# A minibinder for the strand edge of an Ochrophyta UBC domain

The target is a UBC core domain-containing protein from Ochrophyta, and the sequence used may be a single domain of it.

Target sequence: MKGTKGSLYEGETYRLRVQFPPNYPTEPPSAYFLQPTPRHEHVYTNGDICLSLLGKDWRPNMTAQSIAMSILSILSGAGRKSLPMDNAAHAQNKPGQKQDDWVYHDDNC

The starting design, a minibinder of 75 residues: LSKKEKRLLEEIIENYRQFSSELYDYLIENMNEIISFIKKKAKERKGKDGKLSYEEIDIILDLWLAKQGEIELFQ

Predicted starting complex, target first:
Amino acid sequence: MKGTKGSLYEGETYRLRVQFPPNYPTEPPSAYFLQPTPRHEHVYTNGDICLSLLGKDWRPNMTAQSIAMSILSILSGAGRKSLPMDNAAHAQNKPGQKQDDWVYHDDNC
Amino acid sequence: LSKKEKRLLEEIIENYRQFSSELYDYLIENMNEIISFIKKKAKERKGKDGKLSYEEIDIILDLWLAKQGEIELFQ
């Protein structure tokens, strides 16, 4: 796999794990990067991805392909490599936890 | 599956290739099982012809992937 042509991640390879809960597709899948993780304002260093489609905006007619495309899209749109503002607090957690307790600064996360 | 339905399935599987060549190979290796699963789900529908749309095949393939528990994509 390669990063999107023209993006900051072109030529870079990352691994994304998608896990399906027992009540899928009523509940969203867990999707997170394995190490090494991309540096992105919506990607925590533990691999978690701040994307509302993985939580509150999930719809049961979505698929693993839909999630993968959305993740590619947020990576492709990045203007610089940075980290989420709350990375130090969040990244201490084991990746892949349910998003019920996440603190969002706005709807983009 | 009809000839059209098989073409739609192949198209959906090809779309996964952009995310992972390993997942693509896995889907190809399991094509017969996937086709059997799609036929089973189509038979469970109320409609008698069982002709499936792109969206229906996409969702059914997604359910098959979910049965595997997890997948890895190499983006």
């Amino acid at each position: 796999m390669k990063g999107t042509k023209g993006s900051l991640y072109e030529g870079e390879t990352y691994r994304l794990r998608v896990q399906f809960p027992p009540n899928y597709p009523t509940e969203p899948p867990s999707a997170y990067f394995l190490q090494p993780t991309p540096r992105h304002e919506h990607v925590y260093t533990n691999g978690d991805i701040c994307l509302s489609l993985l939580g509150k905006d999930w719809r049961p007619n979505m698929t693993a392909q839909s999630i993968a495309m959305s993740i590619l899209s947020i990576l492709s749109g990045a203007g610089r490599k940075s980290l989420p503002m709350d990375n130090a607090a969040h990244a201490q957690n084991k990746p892949g936890q349910k998003q019920d307790d996440w603190v969002y600064h706005d709807d983009n996360c | 599956l009809s000839k059209k339905e098989k073409r739609l399935l192949e198209e959906i599987i090809e779309n996964y290739r952009q995310f992972s060549s390993e997942l693509y190979d896995y889907l190809i290796e399991n094509m017969n099982e996937i086709i059997s699963f799609i036929k089973k789900k189509a038979k469970e529908r109320k409609g008698k012809d069982g002709k499936l749309s792109y969206e229906e095949i996409d969702i059914i393939l997604d359910l098959w992937l979910a049965k595997q528990g997890e997948i890895e994509l190499f983006q």

The site combines the target's strand from Leu16 to Gln19, a helix bearing Ala64, Gln65 and Ala68, and loop residues including Met1, Arg15, Phe20, Tyr24 and Thr63. Binder residues 70 to 73 pair with the strand, while the binder's first and third helices meet the target's helix and loops. Every structure and outcome here is computed, reflecting predicted interface quality without experimental support.

## 1. I12L, D58P and L73Y

With I12L, D58P and L73Y, predicted binding drops sharply from that of the starting design. Binder Leu73 originally lies against target Leu16 and shares backbone hydrogen bonding with it, while binder Ile12 and Asp58 only graze the site. The mutant cannot be placed reliably. Proline may disrupt the third helix, but its effect cannot be separated from the others.

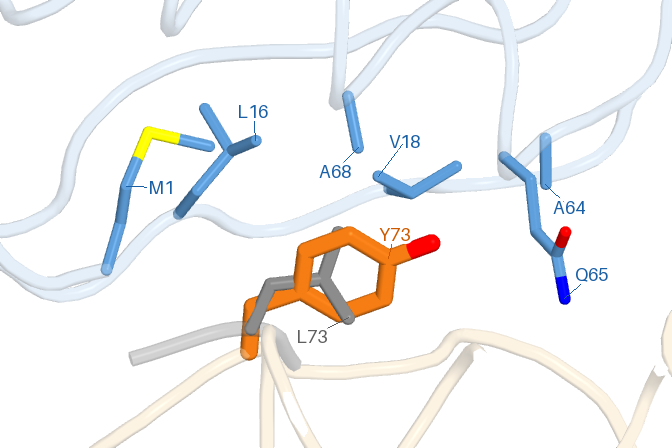
L73Y is shown with the old side chain gray, the new one orange, and target residues including Leu16, Val18 and Ala68 blue. Only one of the repeated predictions is pictured each time, with dashes for its possible hydrogen bonds; only those that persist from model to model count as bonds in the text.

## 2. I59V, L65R and F74G

I59V, L65R and F74G render the binder far less potent in prediction. Beforehand, binder Phe74 rests on target Met1 and bonds to its backbone, while Ile59 and Leu65 brush target Asn61 and Phe20, respectively. No dependable binding mode emerges afterward. A charge near the target's Phe20 ring and a more flexible tail are both plausible liabilities.

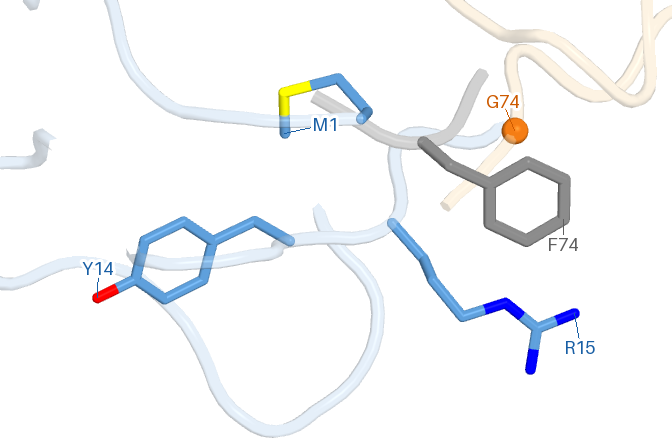
F74G is overlaid on the earlier pose beside target Met1, Tyr14 and Arg15.

## 3. L65F, E70K and F74L

The combination of L65F, E70K and F74L seems to hurt modelled binding badly. Binder Phe65 gains contact with target Phe20 and Ala64, but Lys70 gives up the salt bridge to target Arg17 and the hydrogen bond to Gln19. Position 74 leaves target Met1 for Arg15. Putting a positive charge beside arginine is a likely cost, although it is not tested alone.

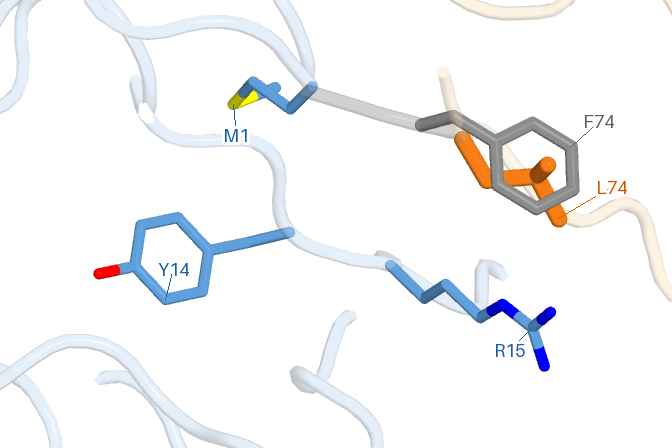
F74L appears with target Met1, Tyr14 and Arg15.

## 4. G69F, F74Y and Q75Y

G69F, F74Y and Q75Y leave a much weaker predicted binder. In the starting design, still the current lead, Gly69 and Phe74 bond to the backbones of target Phe20 and Met1, and Gln75 skims the surface. The mutant's placement is uncertain. One possibility is that the loop entering the binder's strand needs the compactness or backbone freedom of glycine.

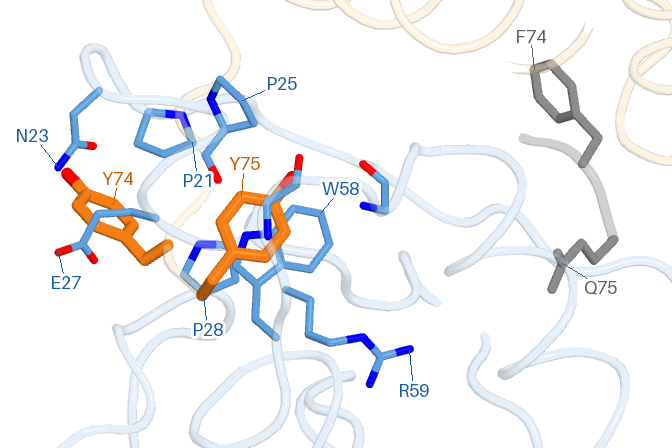
F74Y and Q75Y are overlaid on the earlier pose, with target residues including Pro21, Pro25 and Trp58 drawn.

## 5. D62S, E72D and Q75N

With D62S, E72D and Q75N, binding rises according to the model. Binder Ser62 loses the hydrogen bond to target Tyr24 but keeps the one to the Ala64 backbone. Binder Asp72 retains salt bridges to target Arg15 and Arg17, and both it and Asn75 settle against Arg15. Elsewhere, binder Glu22 gains a salt bridge to that arginine, and Asn15 bonds to target Gln65. No single edit can be credited, and all three pass into the new lead.

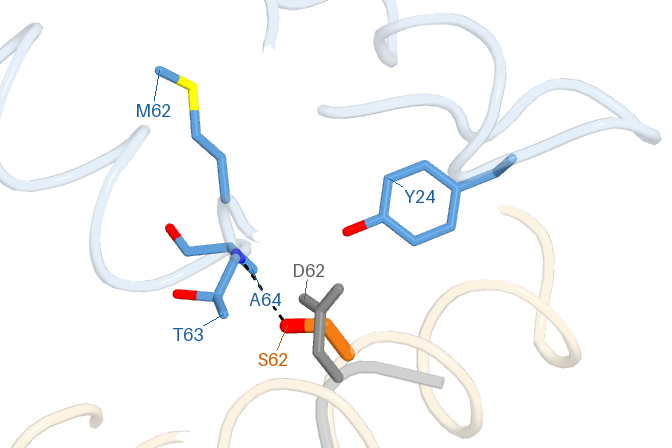
D62S is shown among target Tyr24, Met62, Thr63 and Ala64.

## 6. E22D

E22D renders the binder neither more nor less potent in prediction. The shorter acid in the binder's second helix loses its salt bridge to target Arg15, which suggests that this pairing contributes little. The current lead keeps Glu22.

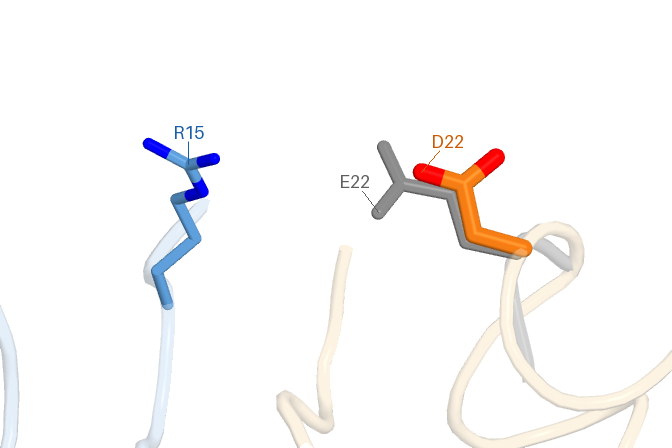
E22D is drawn with target Arg15.

## 7. D72N

The D72N edit seems to hurt predicted binding greatly. Binder Asp72 bridges target Arg15 and Arg17, whereas asparagine offers only a hydrogen bond to Arg17. Binder Glu22 also loses its salt bridge, and Leu73 parts from target Ala68. Since the amide is nearly the size of the acid, the missing negative charge is the probable cause.

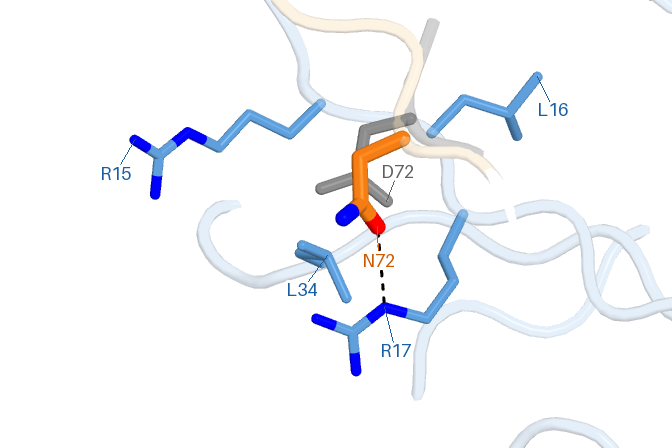
D72N appears beside target Arg15, Leu16, Arg17 and Leu34.

## 8. I71L

I71L leaves a far weaker binder, as computed. Leucine preserves the backbone bond to target Val18 and the contact with Phe20, but no longer nestles against Val18. Nearby, binder Gly69 loses its backbone bond to target Phe20. Isoleucine's branched beta carbon favors strand geometry and may hold this segment in position, so equal size and similar hydrophobicity appear insufficient.

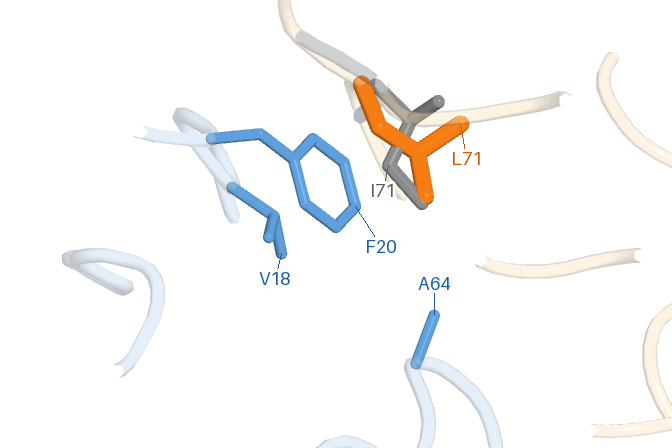
I71L is shown with target Val18, Phe20 and Ala64.

## 9. L73F

With L73F, modelled binding rises. Binder Leu73 already touches target Leu16, Val18 and Ala68. Phenylalanine keeps these partners, reaches Ala64 and adds a backbone hydrogen bond to Met1, while binder Phe74 shifts toward target Thr13 and Tyr14. The larger ring probably fills the hydrophobic space between the target's strand and helix more completely. This mutant becomes the current lead.

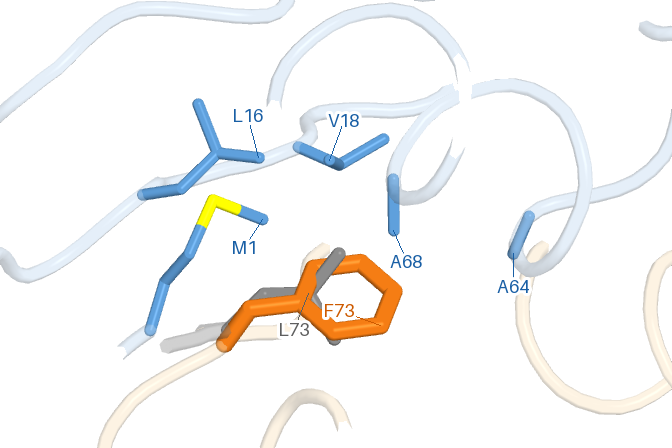
L73F is shown amid target Met1, Leu16, Val18, Ala64 and Ala68.

## 10. E22L, A66F and D72M

E22L, A66F and D72M render the binder much less potent in the model. Binder Met72 touches target Arg15 and Leu34, but the salt bridges from positions 22 and 72 are gone. Binder Ala66 fits against target Phe20 and Tyr24, whereas Phe66 keeps only Phe20, and its helix loses contacts with target Thr63 and Pro25. Lost charge at 72 would agree with D72N, and crowding at 66 may add to the cost.

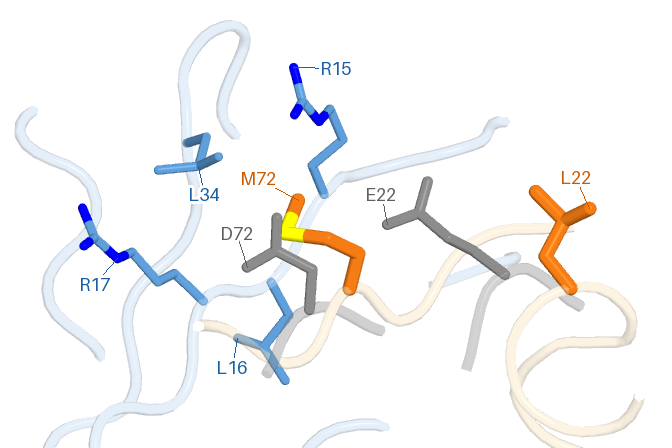
D72M and E22L appear with target Arg15, Leu16, Arg17 and Leu34.

## 11. Y54F, D72M and F73L

Together, Y54F, D72M and F73L seem to hurt predicted binding. Without its hydroxyl, binder residue 54 no longer bonds to target Gln65. Binder Met72 trades salt bridges for simple contact with target Arg17 and Leu34, and Leu73 lets go of target Met1, Ala64 and Ala68. The contacts do not explain why the decline is smaller than with D72N alone.

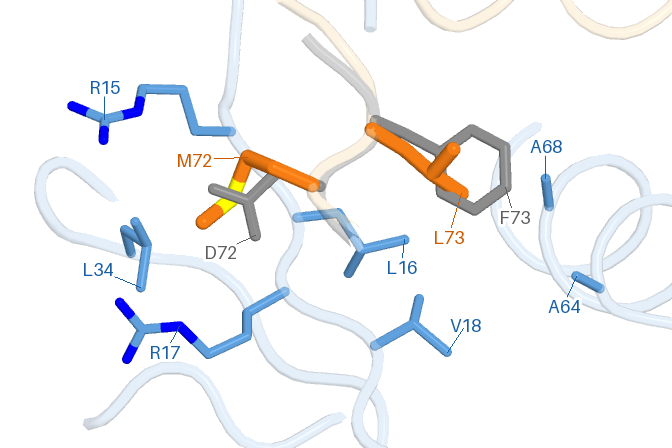
F73L and D72M are drawn with target residues including Arg15, Arg17, Val18 and Ala68.

## 12. F73K

F73K is expected to leave a far weaker binder. The ring that lies among target Leu16, Val18, Ala64 and Ala68 gives way to a charged chain, and the model finds no convincing complex. This nonpolar patch probably offers nothing to repay the cost of stripping water from lysine.

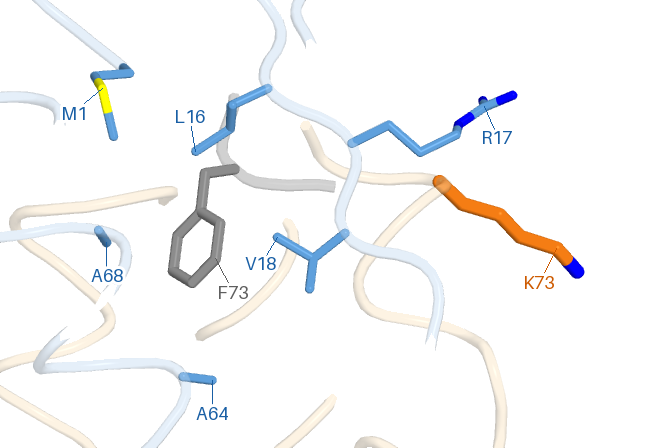
F73K is overlaid on the earlier pose near target Leu16, Val18, Ala64 and Ala68.

## 13. D58E

With D58E, computed binding holds steady. Binder Asp58 hydrogen-bonds to target Thr63 and Gln65, while glutamate retains only Thr63. Binder Tyr54 also loses its bond to target Gln65, and Ser62 gains one to target Tyr24. These polar contacts appear able to rearrange at little cost. The current lead keeps Asp58.

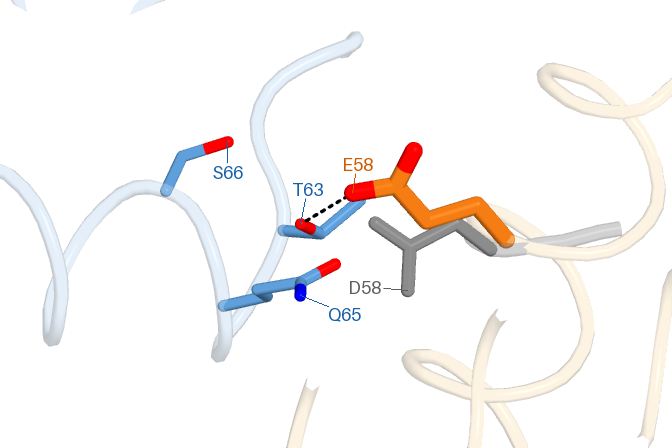
D58E is shown beside target Thr63, Gln65 and Ser66.

## 14. D72E

D72E renders the binder about as potent as before, in prediction. Glutamate preserves both the close contact and the salt bridges with target Arg15 and Arg17. Set beside D72N, this suggests that charge matters more than length here, perhaps because flexible arginines can adjust to either acid. Asp72 stays.

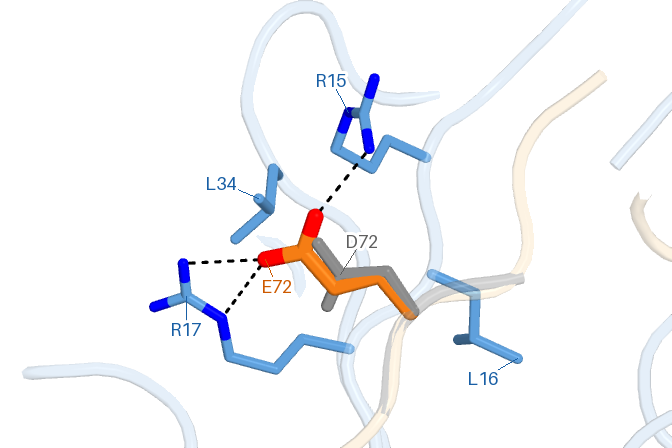
D72E appears with target Arg15, Leu16, Arg17 and Leu34.

## 15. Y16E, L65I and G69A

The set Y16E, L65I and G69A seems to hurt modelled binding severely. In the current lead, binder Tyr16 covers target Ala64 and Gln65 and bonds to the latter's backbone, while Leu65 and Gly69 engage target Phe20. The mutant has no trustworthy bound arrangement. Replacing Gly69 again accompanies a large decline, but losing the tyrosine ring could be just as important.

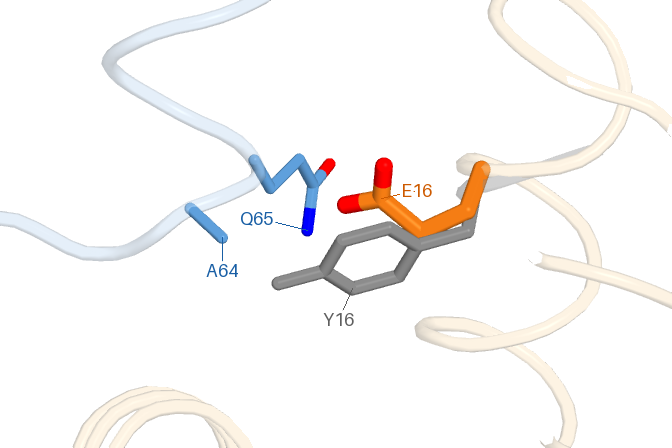
Y16E is overlaid on the earlier pose next to target Ala64 and Gln65.

## 16. E22A

E22A leaves an about equally good predicted binder. The salt bridge to target Arg15 disappears, as it does with E22D, and a few contacts shift elsewhere. Removing the acid altogether supports the inference that this bridge is dispensable. The edit is not carried forward.

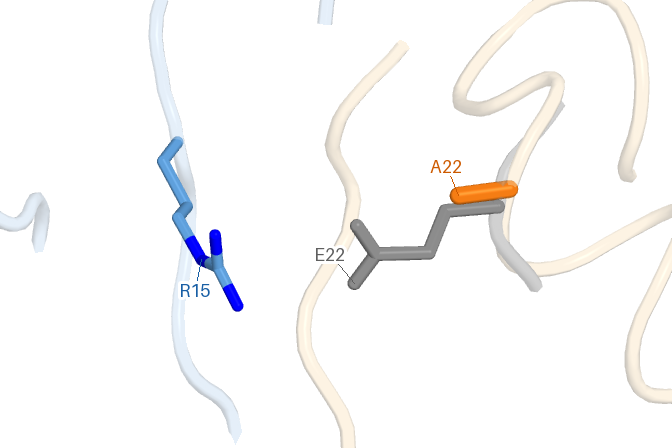
E22A is drawn with target Arg15.

## 17. E55N, I71W and F73S

With E55N, I71W and F73S, predicted binding drops steeply. The binder shifts on the target, though its residue 55 remains marginal. Binder Trp71 keeps the backbone bond to target Val18 but loses Phe20, Ser73 makes no lasting contact, and Gly69 loses its backbone bond. Excess bulk at 71 and too little at 73 plausibly unsettle the strand.

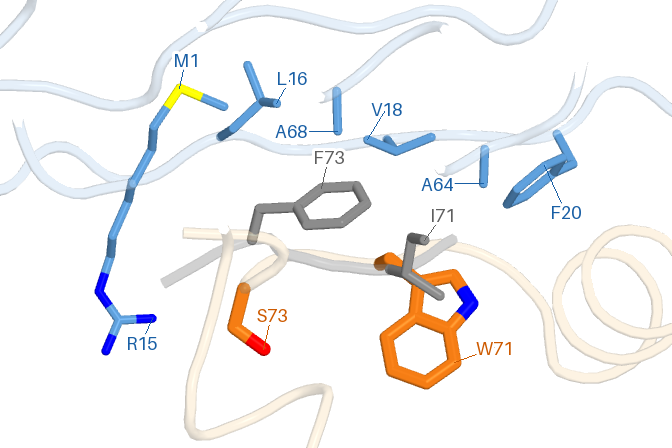
I71W and F73S are shown with target residues including Leu16, Val18, Phe20 and Ala68.

## The resulting design

The best design is mutant 9, which carries D62S, E72D, L73F and Q75N and is predicted to bind far better than the starting design.

Final sequence: LSKKEKRLLEEIIENYRQFSSELYDYLIENMNEIISFIKKKAKERKGKDGKLSYEEIDIILSLWLAKQGEIDFFN

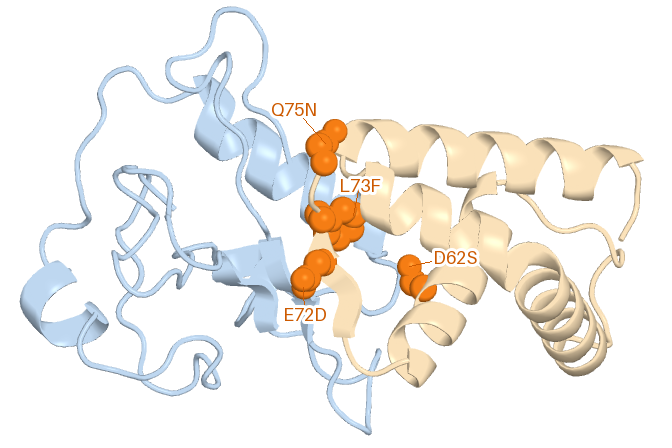
The final complex shows the target in pale blue and the binder in pale orange, with side chains that differ from the start as orange spheres.

## What the target asks of a binder

The predictions favor a short binder strand paired with the target's own, with backbone hydrogen bonds from binder positions 69, 71 and 73 to target Phe20, Val18 and Leu16. Its side chains alternate between two kinds of surface. On the nonpolar face, isoleucine is preferred to leucine at 71, and phenylalanine to leucine at 73, where the ring spans the target's strand and helix. On the charged face, either aspartate or glutamate at 72 suits target Arg15 and Arg17.

The predictions also lean toward keeping binder Glu70, Gly69, a small Ala66 and aromatic Tyr16 and Phe74, although that evidence comes only from combined edits. Binder position 22 can give up its salt bridge, and position 58 accepts either acid. The changes most clearly disfavored are neutralizing 72, reshaping Ile71 even into its isomer leucine, and placing a charged lysine at 73.